The target is the lactose/cellobiose-specific IIA subunit of a sugar phosphotransferase system (PTS) from Coriobacteriales. The site is a helical surface with both hydrophobic and polar side chains, and the binder is an antibody Fv.

Target sequence: MDDMNKIEMACFEIIANVGSARSCFIEAIDLAGEGKIEEAEARVAEGEQFFLTGHAKHGEMIAQEAGGEHIDPSIILIHAEDQLMSAETFKILAGKFIDLAKKNA

Starting design: VH: EVQLVQSGAEVKKPGSSVKVSCKASGYSSVLYAISWVRQAPGQGLEWMGVIISYFGITNYAQKFQGRVTITADESTSTAYMELSSLRSEDTAVYYCARQDFIWGVRGVYWGQGTLVTVSS VL: NFMLTQPHSVSESPGKTVTISCTRSSGSIGSYPVQWYQQRPGSAPTTVIYETYQRPSGVPDRFSGSIDSSSNSASLTISGLKTEDEADYYCQSIDFSSLVEVFGGGTKLTVL

Every structure and binding outcome here is predicted by computation, and none is measured. Numbering runs sequentially along each chain rather than by an antibody scheme. Binder residues carry VH or VL, and those without a chain label are the target's.

At the start, VH L31, VH I52, VH F101, VL F96 and VL L99 surround target F12, while VH F55 lies against E8 and I76. CDR-L2 faces the more polar S23, E27, R43 and E46. Each mutant is built on the current lead and compared with it.

The model estimates that VH W103->P with VL Y32->H leaves binding about the same. In CDR-H3, proline only grazes R22 and Q83, as tryptophan does, and in CDR-L1 either ring just brushes F50. VL Q54 gains a hydrogen bond to E27 while VH I102 loses its packing against H79. The starting design remains the current lead.

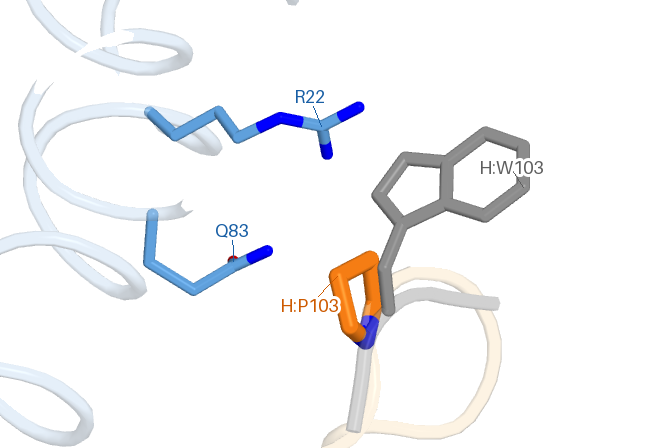
VH W103->P near target R22 and Q83, with the old side chain gray, the new one orange and target residues blue. Dashes in these pictures mark polar contacts in a single prediction; the description keeps to bonds found in a majority of the models.

The VH S53->A and VL Y53->H pair is predicted to help binding greatly. In CDR-L2, the tyrosine lies against E27 and R43 and hydrogen-bonds to E46. Histidine keeps those contacts, packs against E46 and also bonds to R43, plausibly because its compact ring can both donate and accept hydrogen bonds. Nearby, VL E51 switches its bond from S23 to S20. VH position 53 has no stable target contact either way, though an indirect contribution is possible. This mutant becomes the current lead.

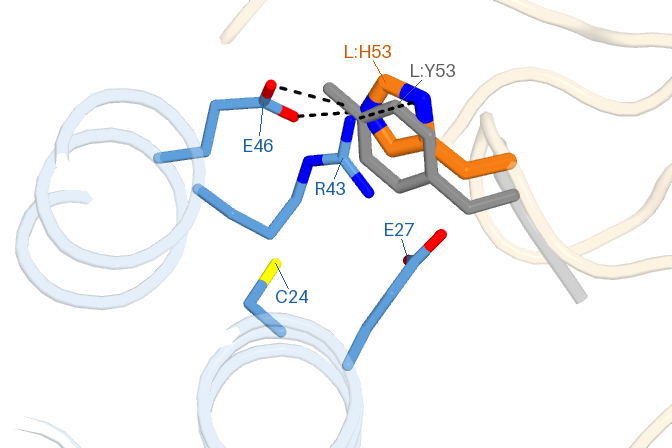
VL Y53->H among target C24, E27, R43 and E46.

As a result of VH V30->F and VL Y32->H, predicted affinity rises. The CDR-H1 valine makes no lasting contact, whereas the larger phenylalanine reaches I76, a natural hydrophobic partner. VL position 32 still only skims F50, and VH R106 gains a hydrogen bond to S20. Covering I76 is a reasonable explanation, but the substitutions are not tested separately. Both are carried forward.

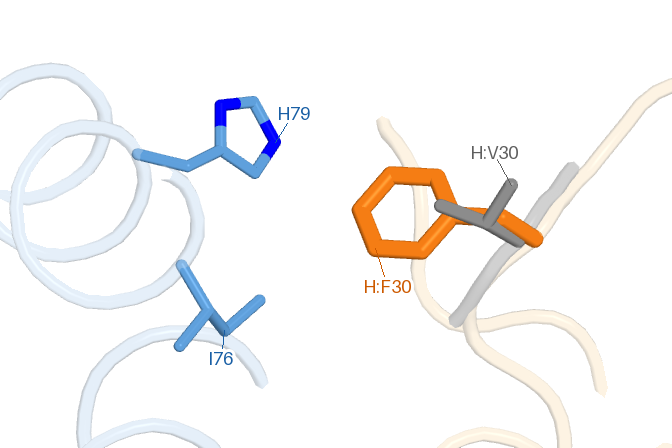
VH V30->F beside target I76 and H79.

The complex bearing VH W103->E and VL S31->D is likely looser than with the current lead. Glutamate forms a salt bridge with R22 but gives up the tryptophan's contact with I26. Aspartate hydrogen-bonds to Q49, which serine hardly reaches, while VL E51 loses its bond to S20. The new polar contacts may not repay the lost packing and the cost of stripping water from the carboxylates.

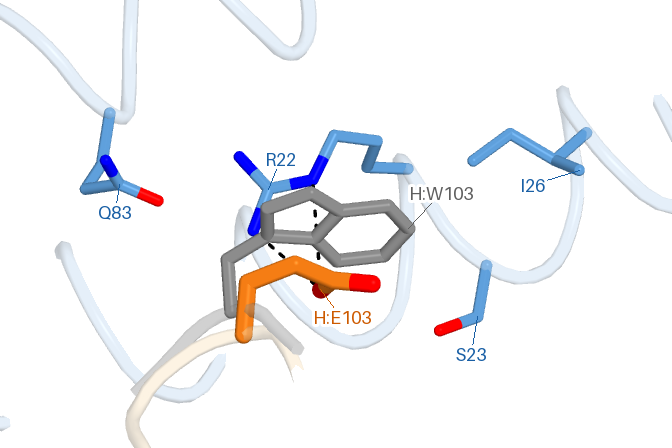
VH W103->E with target R22, S23, I26 and Q83.

The VH F30->E, VL G30->H mutant shows sharply reduced binding in the prediction. Histidine settles against Q49 and F50, where glycine offers almost nothing, but glutamate abandons the phenylalanine's contact with I76. VH R106 and VL E51 also lose their bonds to S20. This fits the idea that a large hydrophobe is useful beside I76, although replacing a flexible glycine could also strain CDR-L1.

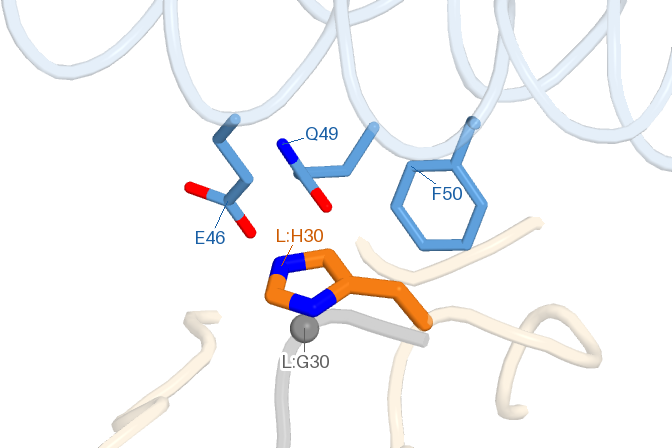
VL G30->H near target E46, Q49 and F50.

By the model's estimate, VL H32->Q with VL F96->Y greatly diminishes binding. Glutamine stays as marginal to F50 as histidine, and the CDR-L3 tyrosine rests on F12 and A16 just as phenylalanine does. Elsewhere, VH W103 slips off I26. These contacts do little to explain so large a drop, though the added hydroxyl may be costly in a hydrophobic spot.

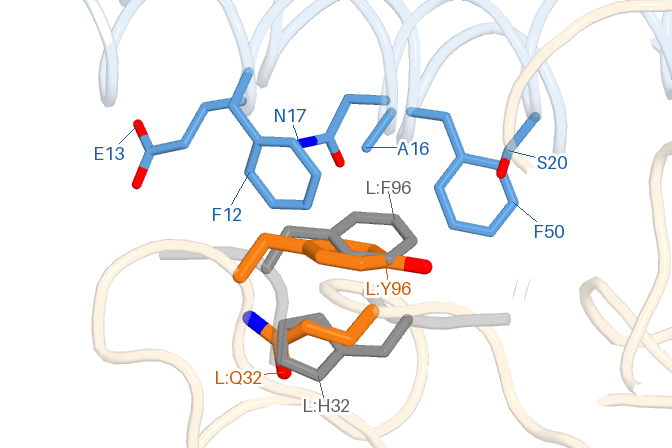
VL F96->Y and VL H32->Q with target F12, A16, N17, S20 and F50.

Combining VL H53->Y with VL F96->Y is expected to hurt binding badly. The restored CDR-L2 tyrosine touches C24, R43 and E46 and bonds to E46, but lacks histidine's bond to R43. VL E51 loses its bond to S20, and framework residue VL I67 leaves E46. VL Y96 still covers F12 and A16, so the visible damage is mainly around CDR-L2, though either substitution could contribute.

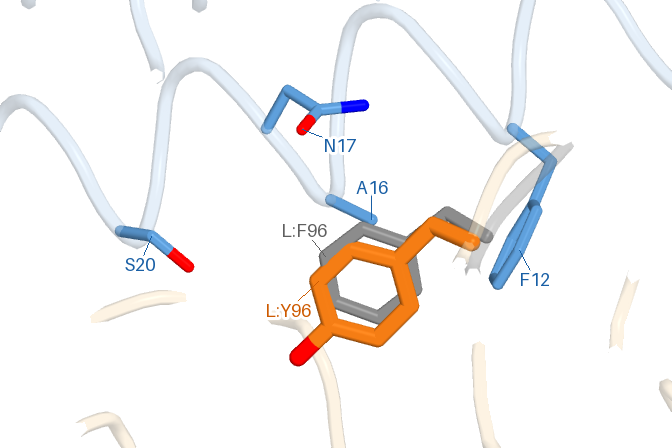
VL F96->Y beside target F12, A16, N17 and S20.

With VH F55->L and VH I57->L, computed affinity is neither clearly gained nor lost. In CDR-H2, VH L55 keeps the ring's contacts with E8 and I76, and VH L57 adds E8 to isoleucine's N5 and M9. VH F30 reaches H79, while VH R106 loses G19 and S20. This loop seems to tolerate conservative hydrophobic swaps, but the current lead stays.

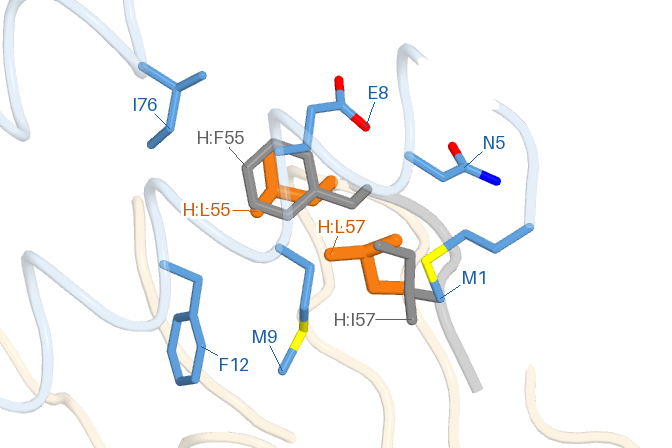
VH I57->L and VH F55->L with target N5, E8, M9, F12 and I76.

An Fv carrying VL H53->R and VL F96->Y is predicted to form a looser complex than the current lead. Arginine makes a salt bridge with E46, but puts its positive charge close to R43, histidine's former hydrogen-bond partner. Repulsion may offset the attraction, a common risk where opposite charges sit side by side. VL Y96 keeps the contacts with F12 and A16, and its share of the loss is unknown.

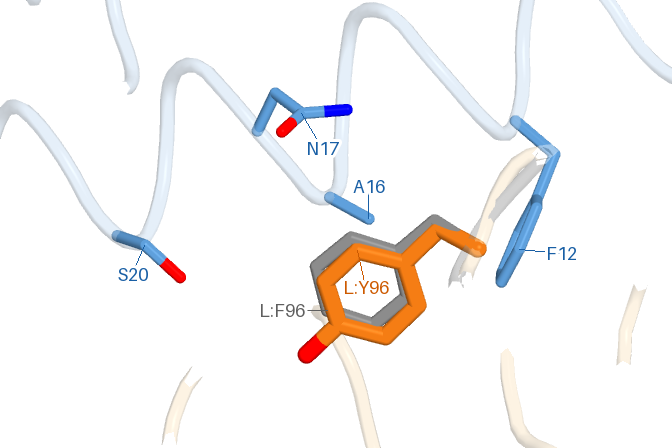
VL F96->Y with target F12, A16, N17 and S20.

The VH I57->Y, VL P33->I mutant shows much weaker modelled binding. Tyrosine keeps isoleucine's packing against N5 and M9, extends to E8, and hydrogen-bonds to N5 and E8. VL I33 meets F50 as proline does. The richer contacts do not explain the result. Perhaps proline holds CDR-L1 in shape, or the new bonds gain little over bonds to water.

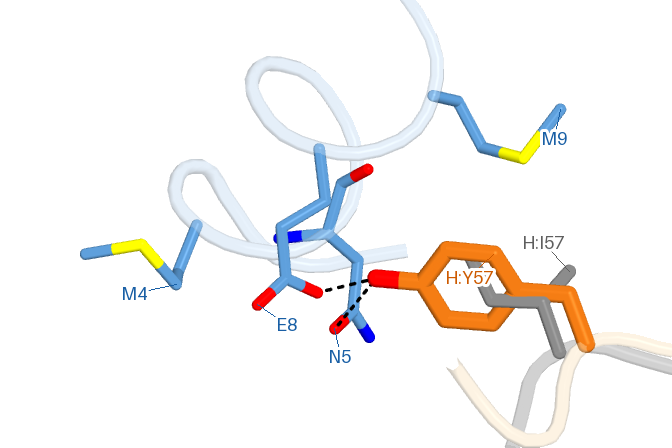
VH I57->Y among target M4, N5, E8 and M9.

The model estimates that VL E51->N with VL H53->N severely diminishes binding. In the current lead, the glutamate bonds to S20 and the histidine to R43 and E46. The mutant cannot be placed reliably on the target, so its contacts are unknown. Asparagine may be too short to maintain this network, but that is conjecture.

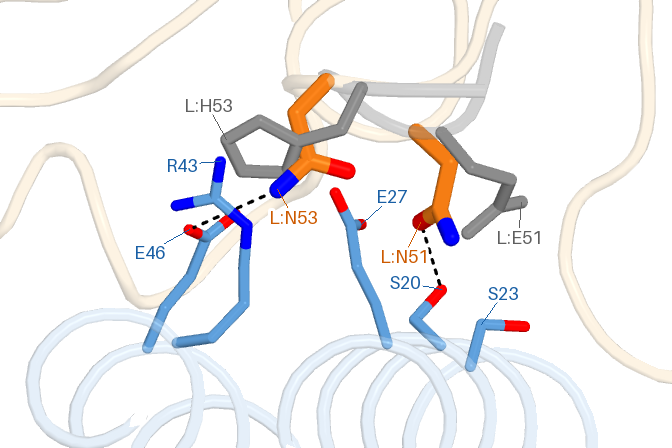
VL H53->N and VL E51->N with target S20, S23, E27, R43 and E46.

The VL P33->N and VL H53->E pair hurts predicted binding heavily. It removes the proline lying against F50 and the histidine linking R43 and E46, and again no trustworthy binding geometry emerges. Glutamate could in principle pair with R43, but the acidic neighbors E27 and E46 might repel it.

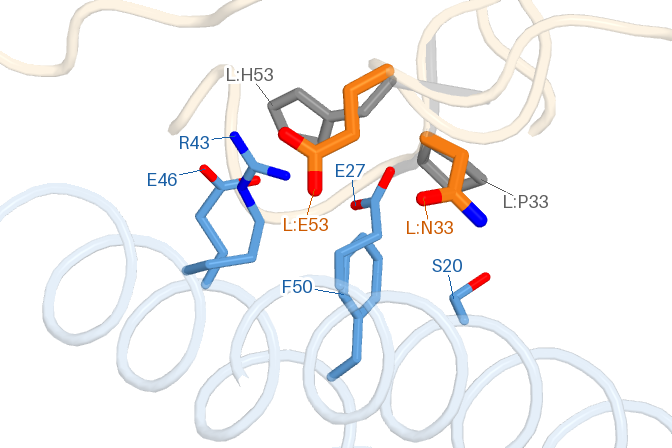
VL H53->E and VL P33->N laid onto the earlier design's pose, with target S20, E27, R43, E46 and F50.

As a result of VH I102->D and VL H32->N, the Fv gains predicted affinity. Old and new side chains alike sit at the fringe, VH position 102 by H79 and VL position 32 by F50, so direct contacts offer no clear reason. VL S31 does gain a hydrogen bond to Q49, which may reflect a better-seated CDR-L1. Both substitutions enter the current lead.

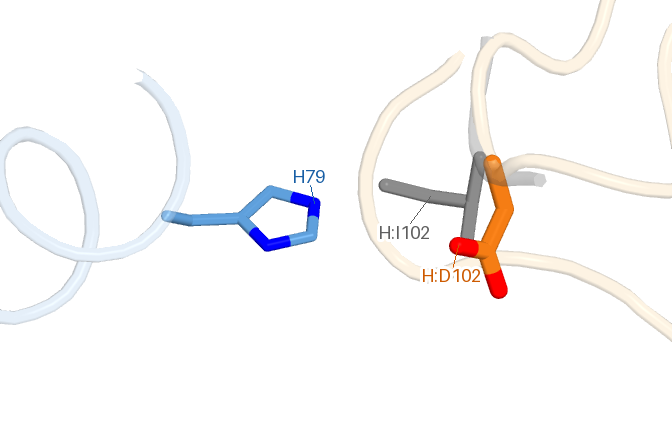
VH I102->D near target H79.

The complex with VH W103->P and VL F96->Y is expected to be looser than with the current lead. Proline trades the tryptophan's contact with R22 for one with H79, while tyrosine retains F12 and A16. The same proline appears in an earlier neutral pair, so suspicion leans toward VL Y96. However, the tryptophan is more engaged in this background and may now matter more.

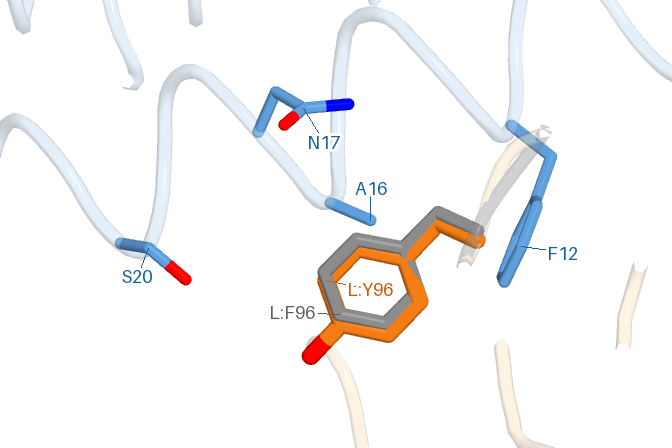
VL F96->Y alongside target F12, A16, N17 and S20.

The VH Y54->L, VH F55->N mutant shows far poorer computed binding. Leucine contacts F12, whereas tyrosine only grazes I76. Asparagine bonds to E8 and touches F12, but gives up phenylalanine's packing against I76. VH F30 also leaves I76, although VH L31 moves in, and VL F96 loses F12. Since leucine is tolerated at VH position 55, hydrophobic character probably matters more there than aromaticity.

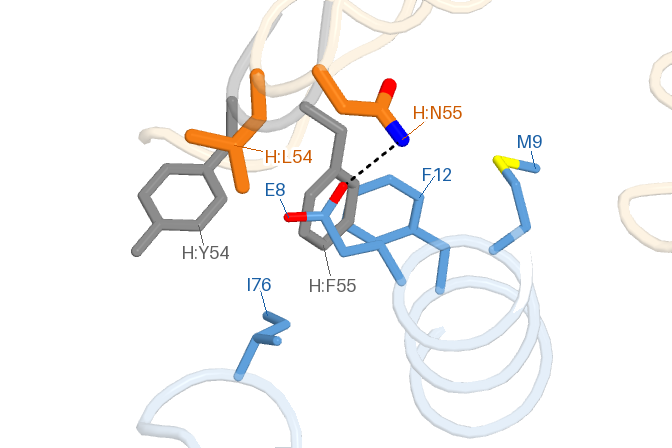
VH F55->N and VH Y54->L with target E8, M9, F12 and I76.

In the model, VH I57->M with VL H53->Q greatly diminishes binding. Methionine keeps the contact with M9 and adds E8. Glutamine still leans on R43 but makes neither of histidine's bonds to R43 and E46, and VL E51 shifts from S20 to S23. A flexible amide may be a poor stand-in for a ring that holds donor and acceptor in fixed positions.

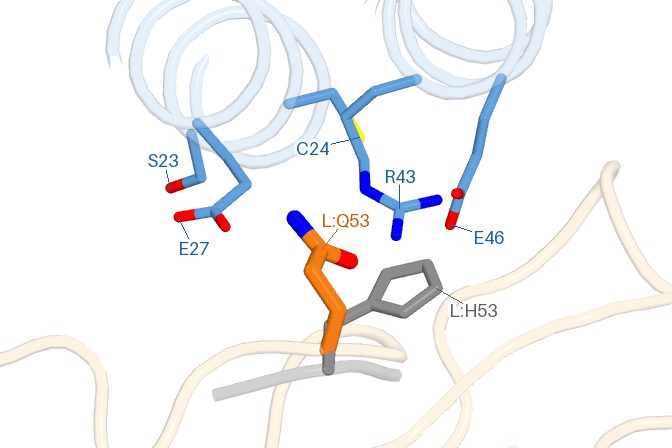
VL H53->Q among target S23, C24, E27, R43 and E46.

Pairing VH R106->H with VL P33->F is predicted to hurt binding severely. The CDR-H3 arginine lies over G19 and bonds to S20 and the A16 backbone, whereas the shorter histidine holds no stable contact. Phenylalanine spreads beyond proline's partner F50 to S20 and C24, and VL E51 again trades S20 for S23. Lost reach and added bulk may both disturb the bonding around S20.

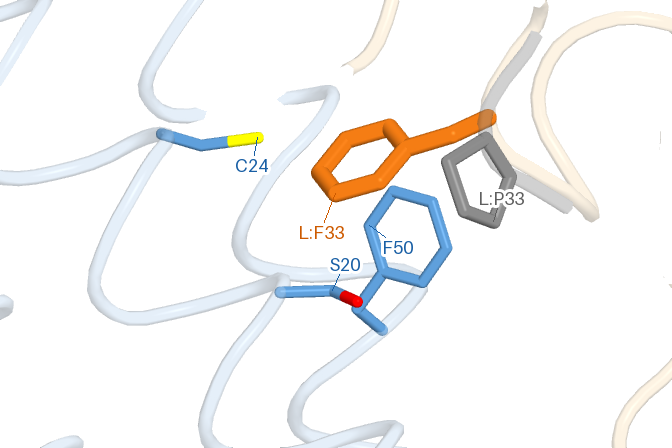
VL P33->F beside target S20, C24 and F50.

With VH A33->L and VL V100->I, predicted affinity is essentially unchanged. Leucine reaches F12 from CDR-H1, which alanine does not, while VL position 100 stays out of contact. VL H53 picks up E27, and VH R106 loses its bond to S20. F12 may already be covered well enough that more packing adds little. Neither substitution is kept.

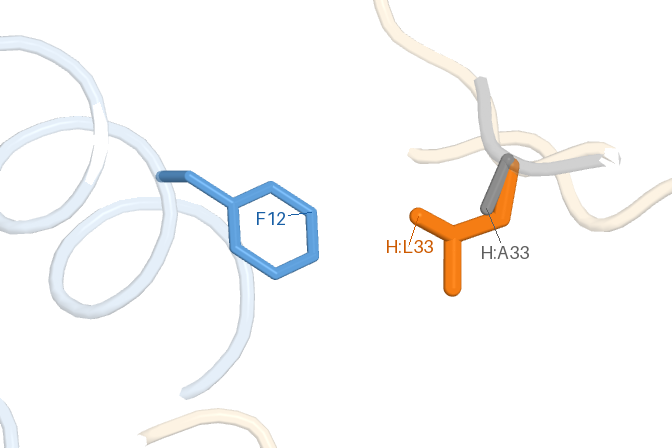
VH A33->L next to target F12.

The best design overall carries VH V30->F, VH S53->A, VH I102->D, VL Y32->N and VL Y53->H. It is predicted to bind far better than the start, and its interface is modelled with confidence.

Final sequence: VH: EVQLVQSGAEVKKPGSSVKVSCKASGYSSFLYAISWVRQAPGQGLEWMGVIIAYFGITNYAQKFQGRVTITADESTSTAYMELSSLRSEDTAVYYCARQDFDWGVRGVYWGQGTLVTVSS VL: NFMLTQPHSVSESPGKTVTISCTRSSGSIGSNPVQWYQQRPGSAPTTVIYETHQRPSGVPDRFSGSIDSSSNSASLTISGLKTEDEADYYCQSIDFSSLVEVFGGGTKLTVL

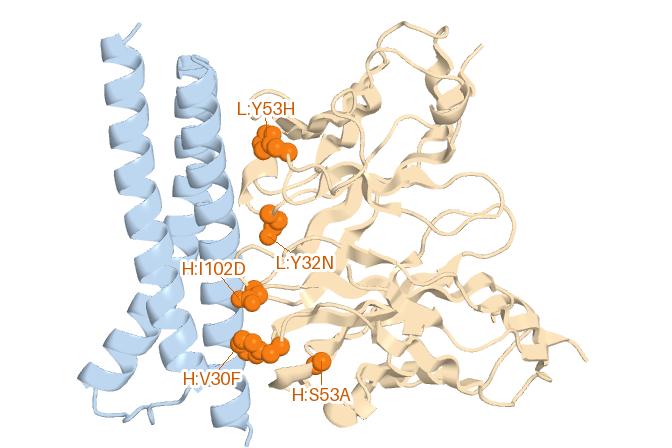
The whole final complex, with the target pale blue, the binder pale orange and side chains that differ from the start as orange spheres.

For this target, the predictions favor hydrophobic cover over M9, F12, I15, A16 and I76. VH L31, VH I52, VH F101, VL F96 and VL L99 enclose F12, and VH I57 rests on M9. I76 appears best served by a large hydrophobe at VH position 30 and phenylalanine or leucine at VH position 55.

On the polar side, they favor well-placed hydrogen bonds: VL H53 to R43 and E46, VL E51 and VH R106 to S20, VL Q54 to E27, and VL S28 and VL S31 to Q49. VH W103 on R22 and VL P33 on F50 add packing, and small polar or acidic residues, VL N32 and VH D102, suit the rim.

Because the substitutions come in pairs, the warnings are inferences. The predictions argue against replacing VL H53 or VL P33, shortening VL E51 or VH R106, adding a hydroxyl to VL F96, or making the partners of I76 polar. They also discourage giving up established contacts merely to gain a salt bridge.